Binder substitutions against a PLP-dependent transferase from Coriobacteriales

Target sequence: MTVSNDNNLGPLLPAGGGGPSLSALAALRRETDVAVWRRVSDVAQTCAKYLTCHPAVLAVRYPGLTTDASYQEASCTLEGGFGPLVDVCLARDGSWMRYDARHAIGDAREEVLRLERALGTL

Starting binder sequence: SNKREKLRKLFEKLRAKIKKAPSTEEAHRKKFDELKKEIEEAIEELEDEEDKDRFSTYLFILEKMIDQGRKQKRVVIFIDRIIEDLQ

Structure prediction before any mutation:
């Protein structure tokens, strides 16, 4: 069905395009166990770095990337990691999608492979 | 640490070798293979287990990108992202 095409983007869901909000990340940090925060932040950072190099991706917003507009503020205000949320602008139509490492079903390698499979359908 | 610096220098060397190579999958694979074992050994020498896991994962992803025939520019950018974590 045509609705399944949006679901065939695997872990990527529609997003607003401004990048993850630092205030929302701070709220998530307060609600998240330290070890879990570190794990999801590490997965998200790995995925974000990979996505910056993917031809289907025009742009990536993740506060843990040194080139991101939020990096300076995030590095001073978020502890234990930059959080689970990675925003991705798709080359096909300029739409923004979000990857959320809290929903990871495997380790960073498996999540990168999931993203590769999803983006390979474009 | 001294071991993180050793690993950083190996990735810088790999970056340079790939950047000078012809822009083909075969050439990139050859340069990667010339340093792969040294990089694996340097990763295993790291003191922090989280670092070992992180850089092993980065190396896996880099090899995958090369085998998928990603353009030289994109391979070099990913190596830069690895080096940033070793600063």
């Amino acid at each position: 069905m045509t609705v399944s095409n949006d679901n065939n983007l695997g872990p990527l869901l529609p997003a607003g395009g401004g990048g993850p909000s630092l205030s929302a990340l701070a709220a998530l940090r307060r609600e998240t166990d330290v070890a879990v925060w570190r794990r999801v932040s590490d997965v998200a950072q790995t995925c974000a770095k990979y996505l910056t190099c993917h031809p289907a991706v025009l742009a990536v917003r993740y506060p843990g990337l040194t080139t991101d507009a939020s990096y300076q503020e995030a590095s001073c205000t978020l502890e234990g990691g930059f959080g689970p949320l990675v925003d991705v602008c798709l080359a096909r139509d300029g739409s923004w999608m979000r990857y959320d490492a809290r929903h990871a079903i495997g380790d960073a390698r498996e999540e990168v492979l999931r993203l590769e499979r999803a983006l390979g359908t474009l | 640490s001294n071991k993180r610096e050793k690993l950083r220098k190996l990735f810088e060397k790999l970056r340079a070798k790939i950047k000078k190579a012809p822009s083909t999958e075969e050439a990139h694979r050859k340069k990667f293979d010339e340093l792969k074992k040294e990089i694996e050994e340097a990763i295993e020498e790291l003191e922090d287990e989280e670092d070992k896991d992180r850089f092993s994962t980065y190396l896996f992803i880099l090899e995958k990108m090369i085998d998928q025939g990603r353009k030289q520019k994109r391979v070099v950018i990913f190596i830069d992202r690895i080096i940033e974590d070793l600063q």

All structures and binding effects described here are computed predictions, not measurements.

1. Q: Does E50D, in binder helix 3, cost us anything in predicted binding? A: No, it holds at about the starting level. E50 forms a salt bridge with target R38, whereas the shorter aspartate makes no lasting contact, which suggests that the bridge adds little. The starting design remains the current lead.

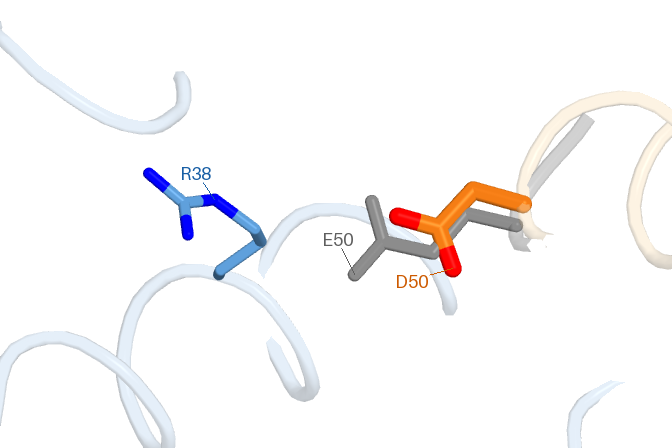
E50D beside target R38, with the old side chain in gray, the new one in orange and the target residue in blue. Dashes in these pictures mark polar contacts in a single prediction; the text counts only contacts that most of the models share.

2. Q: True or false: E50G strengthens predicted binding. A: False; it is essentially unchanged. Glycine only grazes target R38, and the backbone hydrogen bond between binder S56 and target R109 disappears. Even the charge at position 50 seems dispensable, but the current lead keeps E50.

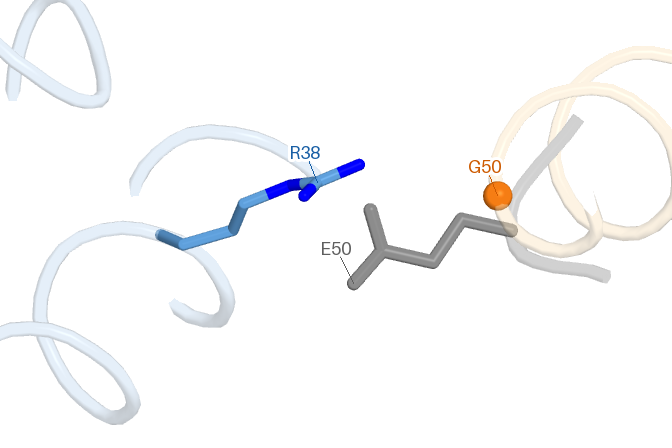
E50G shown with target R38.

3. Q: Is F60Q, in helix 3, likely to make the binder stickier toward the target? A: No, likely far less sticky. F60 rests against target R109 and L113, while the glutamine variant cannot be placed reliably. A polar amide is probably a poor substitute for a broad ring against leucine and the hydrocarbon stem of arginine. F60 stays.

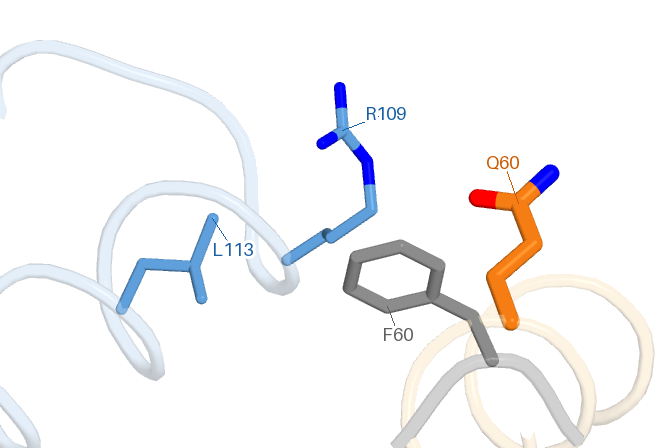
F60Q shown with target R109 and L113.

4. Q: Predict the direction in which I77K, in binder helix 4, shifts affinity. A: Upward; predicted affinity rises sharply. Lysine keeps isoleucine's contact with target C53 and adds a hydrogen bond to the backbone of target T52, although binder S56 loses its backbone bond to target R109. A long carbon chain tipped with a hydrogen-bond donor may suit this partly polar spot. I77K joins the current lead.

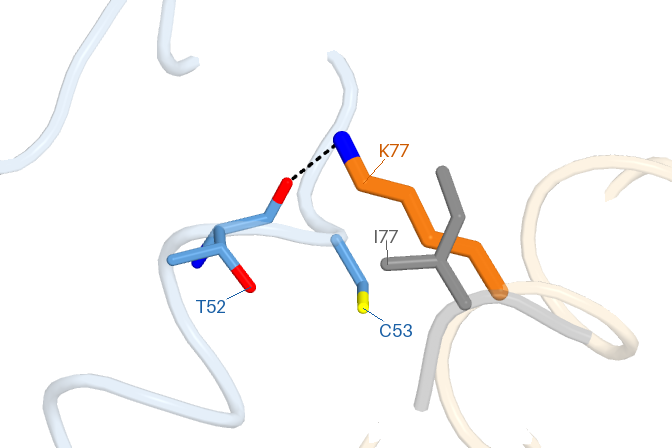
I77K shown with target T52 and C53.

5. Q: Is T57G, in binder helix 3, likely to be harmful to binding? A: Yes, likely very harmful. T57 sits against target R109, which glycine scarcely reaches, and a new contact between binder M65 and target Y50 does not compensate. Lost packing is a plausible cause, and glycine may also loosen the helix. T57 is retained.

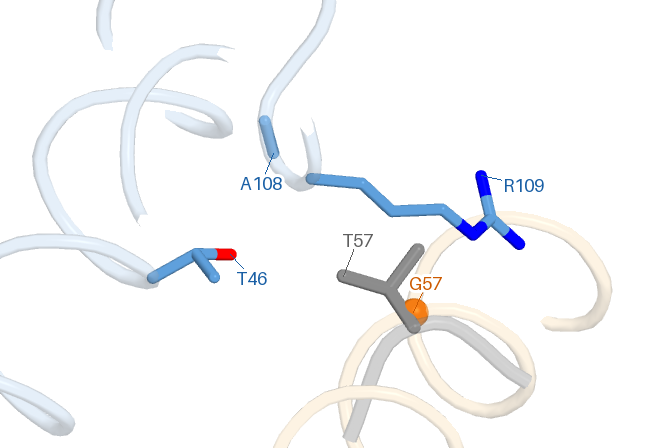
T57G shown with target T46, A108 and R109.

6. Q: Suppose D85Y were introduced into binder helix 4. What would happen to binding? A: It would probably weaken greatly. D85 forms a salt bridge with target K49, and the tyrosine variant has no dependable bound arrangement. A bulky, neutral ring presumably cannot replace that pairing of charges. The current lead keeps D85.

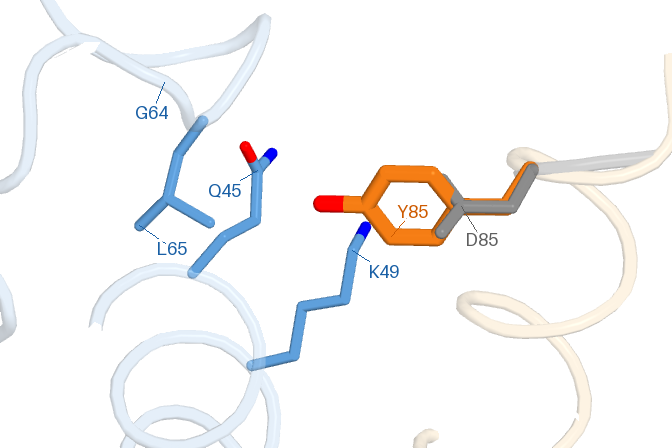
D85Y laid onto the earlier design's pose, with target Q45, K49, G64 and L65.

7. Q: Does R70Y, in the loop between binder helices 3 and 4, cost us anything in predicted binding? A: No, it brings a large gain. Arginine hydrogen-bonds to target H54, touches P55 and forms a salt bridge with E116. Tyrosine lies against all three and hydrogen-bonds to H54 and E116, so its rigid ring and hydroxyl appear to fit better than a flexible, charged chain. Binder R74 also gains hydrogen bonds to the backbone of target C53 and H54, and binder K77 settles against target T52. R70Y is carried forward.

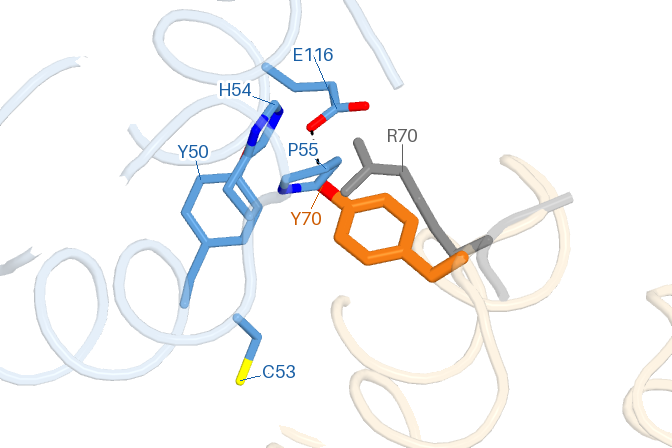
R70Y shown with target Y50, C53, H54, P55 and E116.

8. Q: True or false: I61N, in binder helix 3, strengthens predicted binding. A: False; it gets much weaker. In the current lead, I61 nestles against target Y50 and V112, but asparagine leaves the binder's placement uncertain. This hydrophobic patch probably offers an amide too little to repay shedding its water. I61 stays.

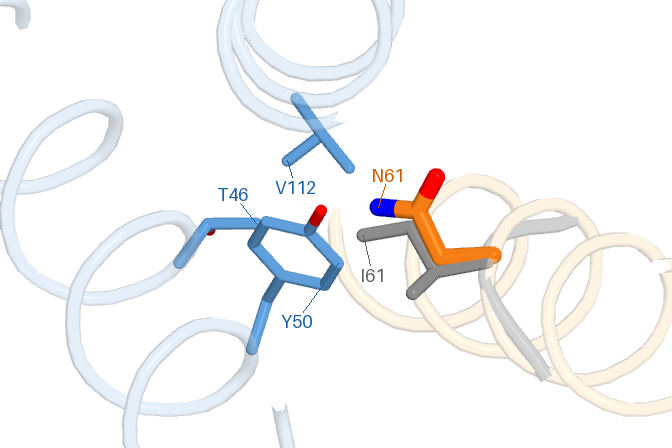
I61N laid onto the earlier design's pose, with target T46, Y50 and V112.

9. Q: Is Y58Q, in helix 3, likely to make the binder stickier? A: No, likely much less sticky. Y58 lies across target T46 and K49, and no reliable pose emerges with glutamine. The ring's flat surface may be what matters, since glutamine can hydrogen-bond but covers less area. Y58 is kept.

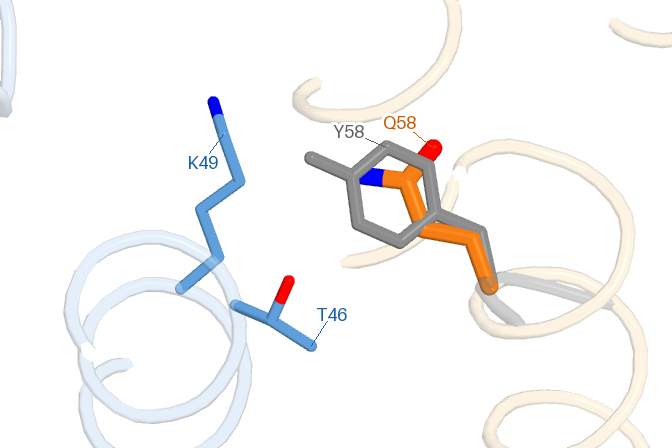
Y58Q laid onto the earlier design's pose, with target T46 and K49.

10. Q: Predict the direction in which R74N, in binder helix 4, shifts affinity. A: Neither direction; affinity is likely about the same. Arginine touches target P55 and hydrogen-bonds to the backbone of target C53 and H54. Asparagine only rests against C53, and binder K77 stops packing against target T52. These lost interactions seem to count for little. The current lead is unchanged.

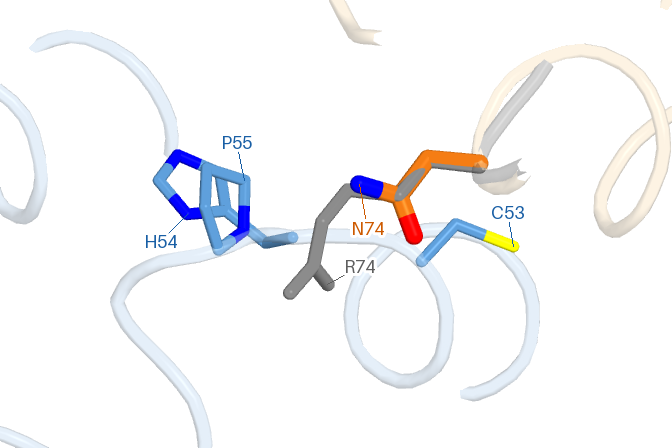
R74N shown with target C53, H54 and P55.

11. Q: Is F60K, in binder helix 3, likely to be harmful to binding? A: Yes, likely severely so. The ring covering target R109 and L113 is removed, and the variant has no trustworthy pose. R109 may repel lysine, but neutral glutamine also fares badly, pointing to lost hydrophobic packing as the shared cause. F60 remains.

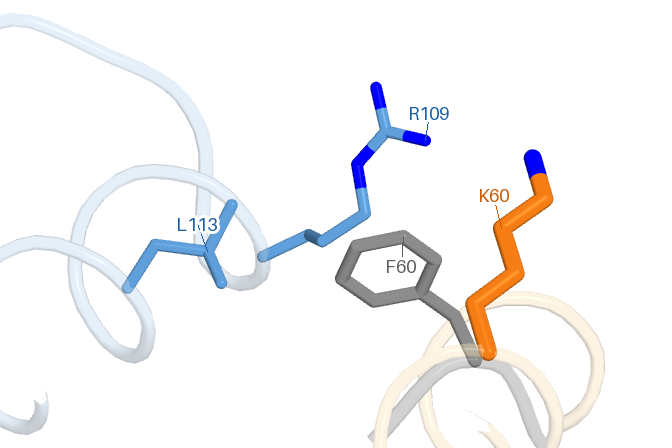
F60K shown with target R109 and L113.

12. Q: Suppose R81F were introduced into binder helix 4. What would happen to binding? A: It would likely improve. Arginine meets only target K49, through packing and a backbone hydrogen bond, while phenylalanine spreads over target K49, T52, C53 and L65. Binder M65 and Y70 gain contacts with target Y50 and C53, respectively, and binder Y58 trades packing for a hydrogen bond with target K49. The wider nonpolar coverage seems to outweigh the hydrogen bonds lost from binder R74 and K77 to the target backbone at C53 and T52. R81F enters the current lead.

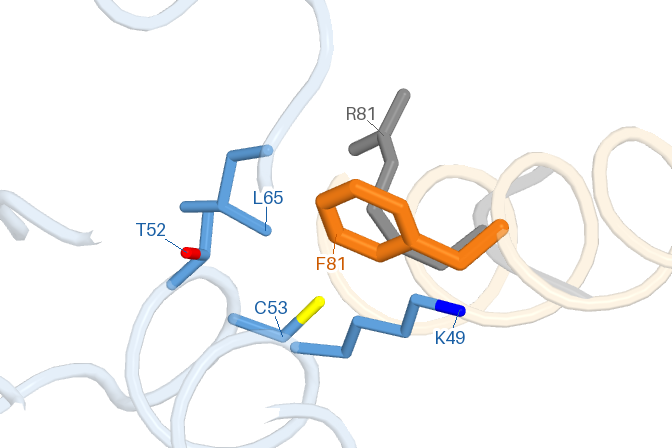
R81F shown with target K49, T52, C53 and L65.

13. Q: Does I61V, in binder helix 3, cost us anything in predicted binding? A: No appreciable cost; it holds. Valine preserves the contacts with target Y50 and V112, and binder Q68 now touches target E116. Set beside I61N, this suggests that hydrophobic character matters more here than exact size. The current lead keeps I61.

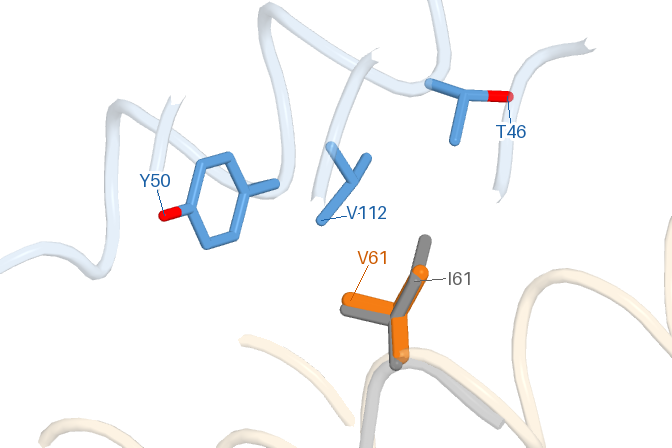
I61V shown with target T46, Y50 and V112.

14. Q: True or false: R74Y, in binder helix 4, strengthens predicted binding. A: False; it is essentially unchanged. Tyrosine keeps arginine's contacts with target C53 and P55 but not its hydrogen bond to the H54 backbone. Binder Y70 gains packing against target E116, while binder M65 parts from target Y50 and C53. As with asparagine, position 74 appears tolerant. R74 stays.

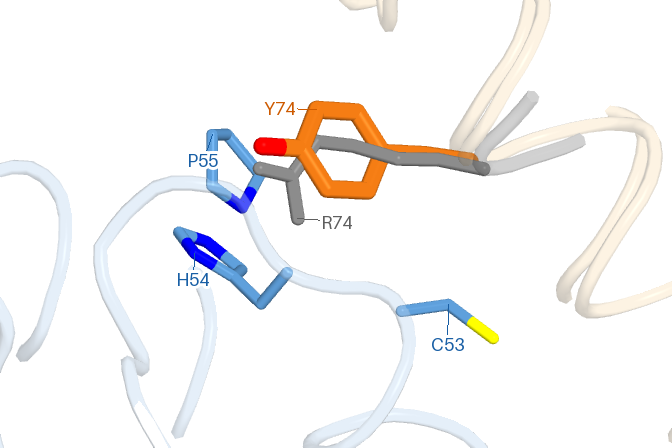
R74Y shown with target C53, H54 and P55.

15. Q: Is F78V, in helix 4, likely to make the binder stickier? A: No, likely far less sticky. Phenylalanine spans target K49, Y50 and C53, whereas valine reaches only C53. Binder R74 also loses its hydrogen bond to the backbone of target H54, and binder F81 leaves target L65. Valine is hydrophobic but apparently too small for this space. F78 is retained.

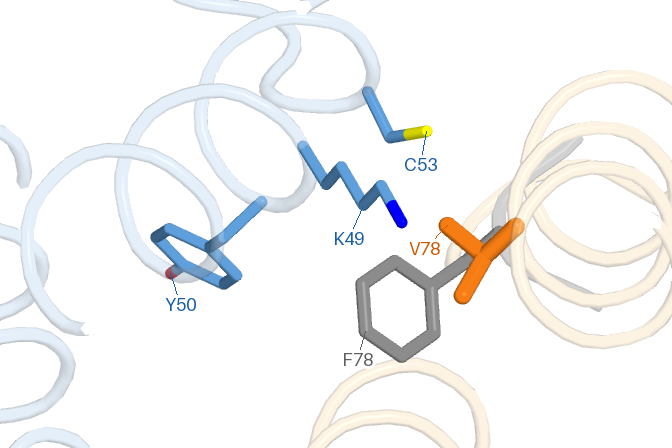
F78V shown with target K49, Y50 and C53.

16. Q: Predict the direction in which S56K, in binder helix 3, shifts affinity. A: Neither direction; affinity is likely unchanged. In the current lead, serine merely brushes target R109, and lysine finds no consistent partner. The position probably lies at the fringe of the interface. S56K is not carried forward.

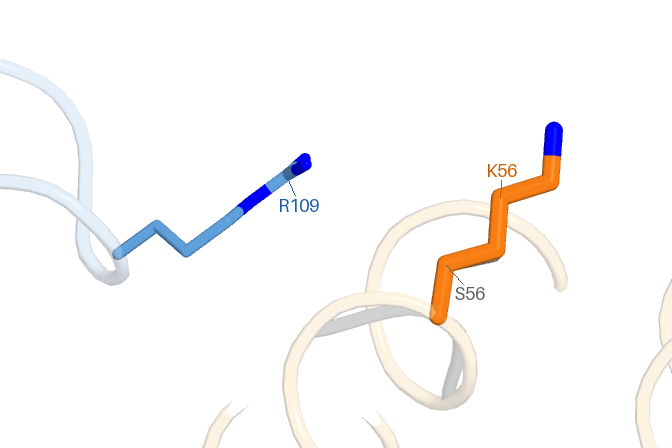
S56K shown with target R109.

17. Q: Is E50D, now made in helix 3 of the current lead, likely to be harmful to binding? A: No, likely neutral. The salt bridge to target R38 again disappears with no stable contact replacing it, so it seems as expendable here as in the starting design. E50 stays.

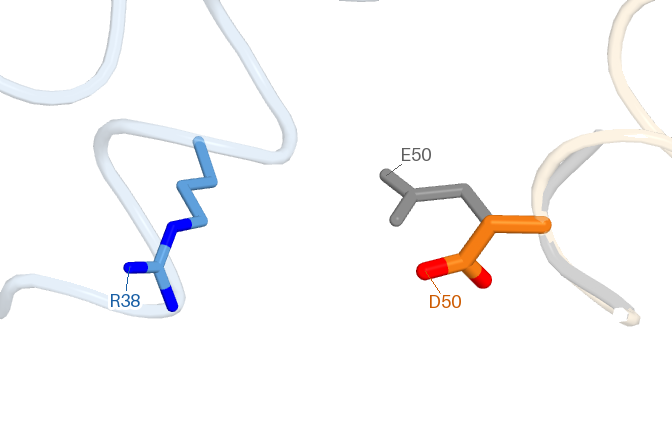
E50D shown with target R38.

The best design overall carries I77K, R70Y and R81F. It has a confidently modelled interface and is predicted to bind far better than the starting design.

Final binder sequence: SNKREKLRKLFEKLRAKIKKAPSTEEAHRKKFDELKKEIEEAIEELEDEEDKDRFSTYLFILEKMIDQGYKQKRVVKFIDFIIEDLQ

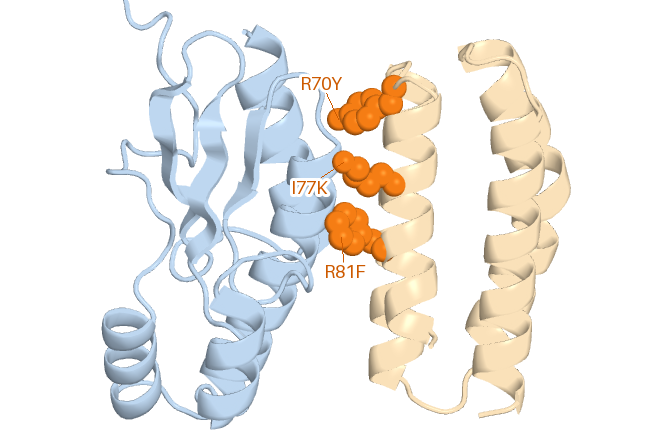
The final complex, with the target in pale blue, the binder in pale orange and the side chains that differ from the start as orange spheres.

The predictions favor a binder that covers the target's helical surface with rings and other nonpolar groups. On binder helix 3, that means Y58 by target T46 and K49, F60 against target R109 and L113, and isoleucine or valine at 61 against target Y50 and V112. On binder helix 4, it means F78 and F81 around target K49 and C53.

The favored polar side chains mostly pack as well as hydrogen-bond: binder T57 at target R109, and binder Y70 at target H54, P55 and E116. Lysine is preferred to isoleucine at binder position 77, beside target C53, although its hydrogen bond does not persist in the final design. Binder D85 appears to supply an important negative charge opposite target K49, while binder positions 50, 56 and 74 tolerate the substitutions tried.

The predictions argue against glycine at binder position 57, glutamine at 58, glutamine or lysine at 60, asparagine at 61, a side chain as small as valine at 78, and a bulky neutral ring at 85.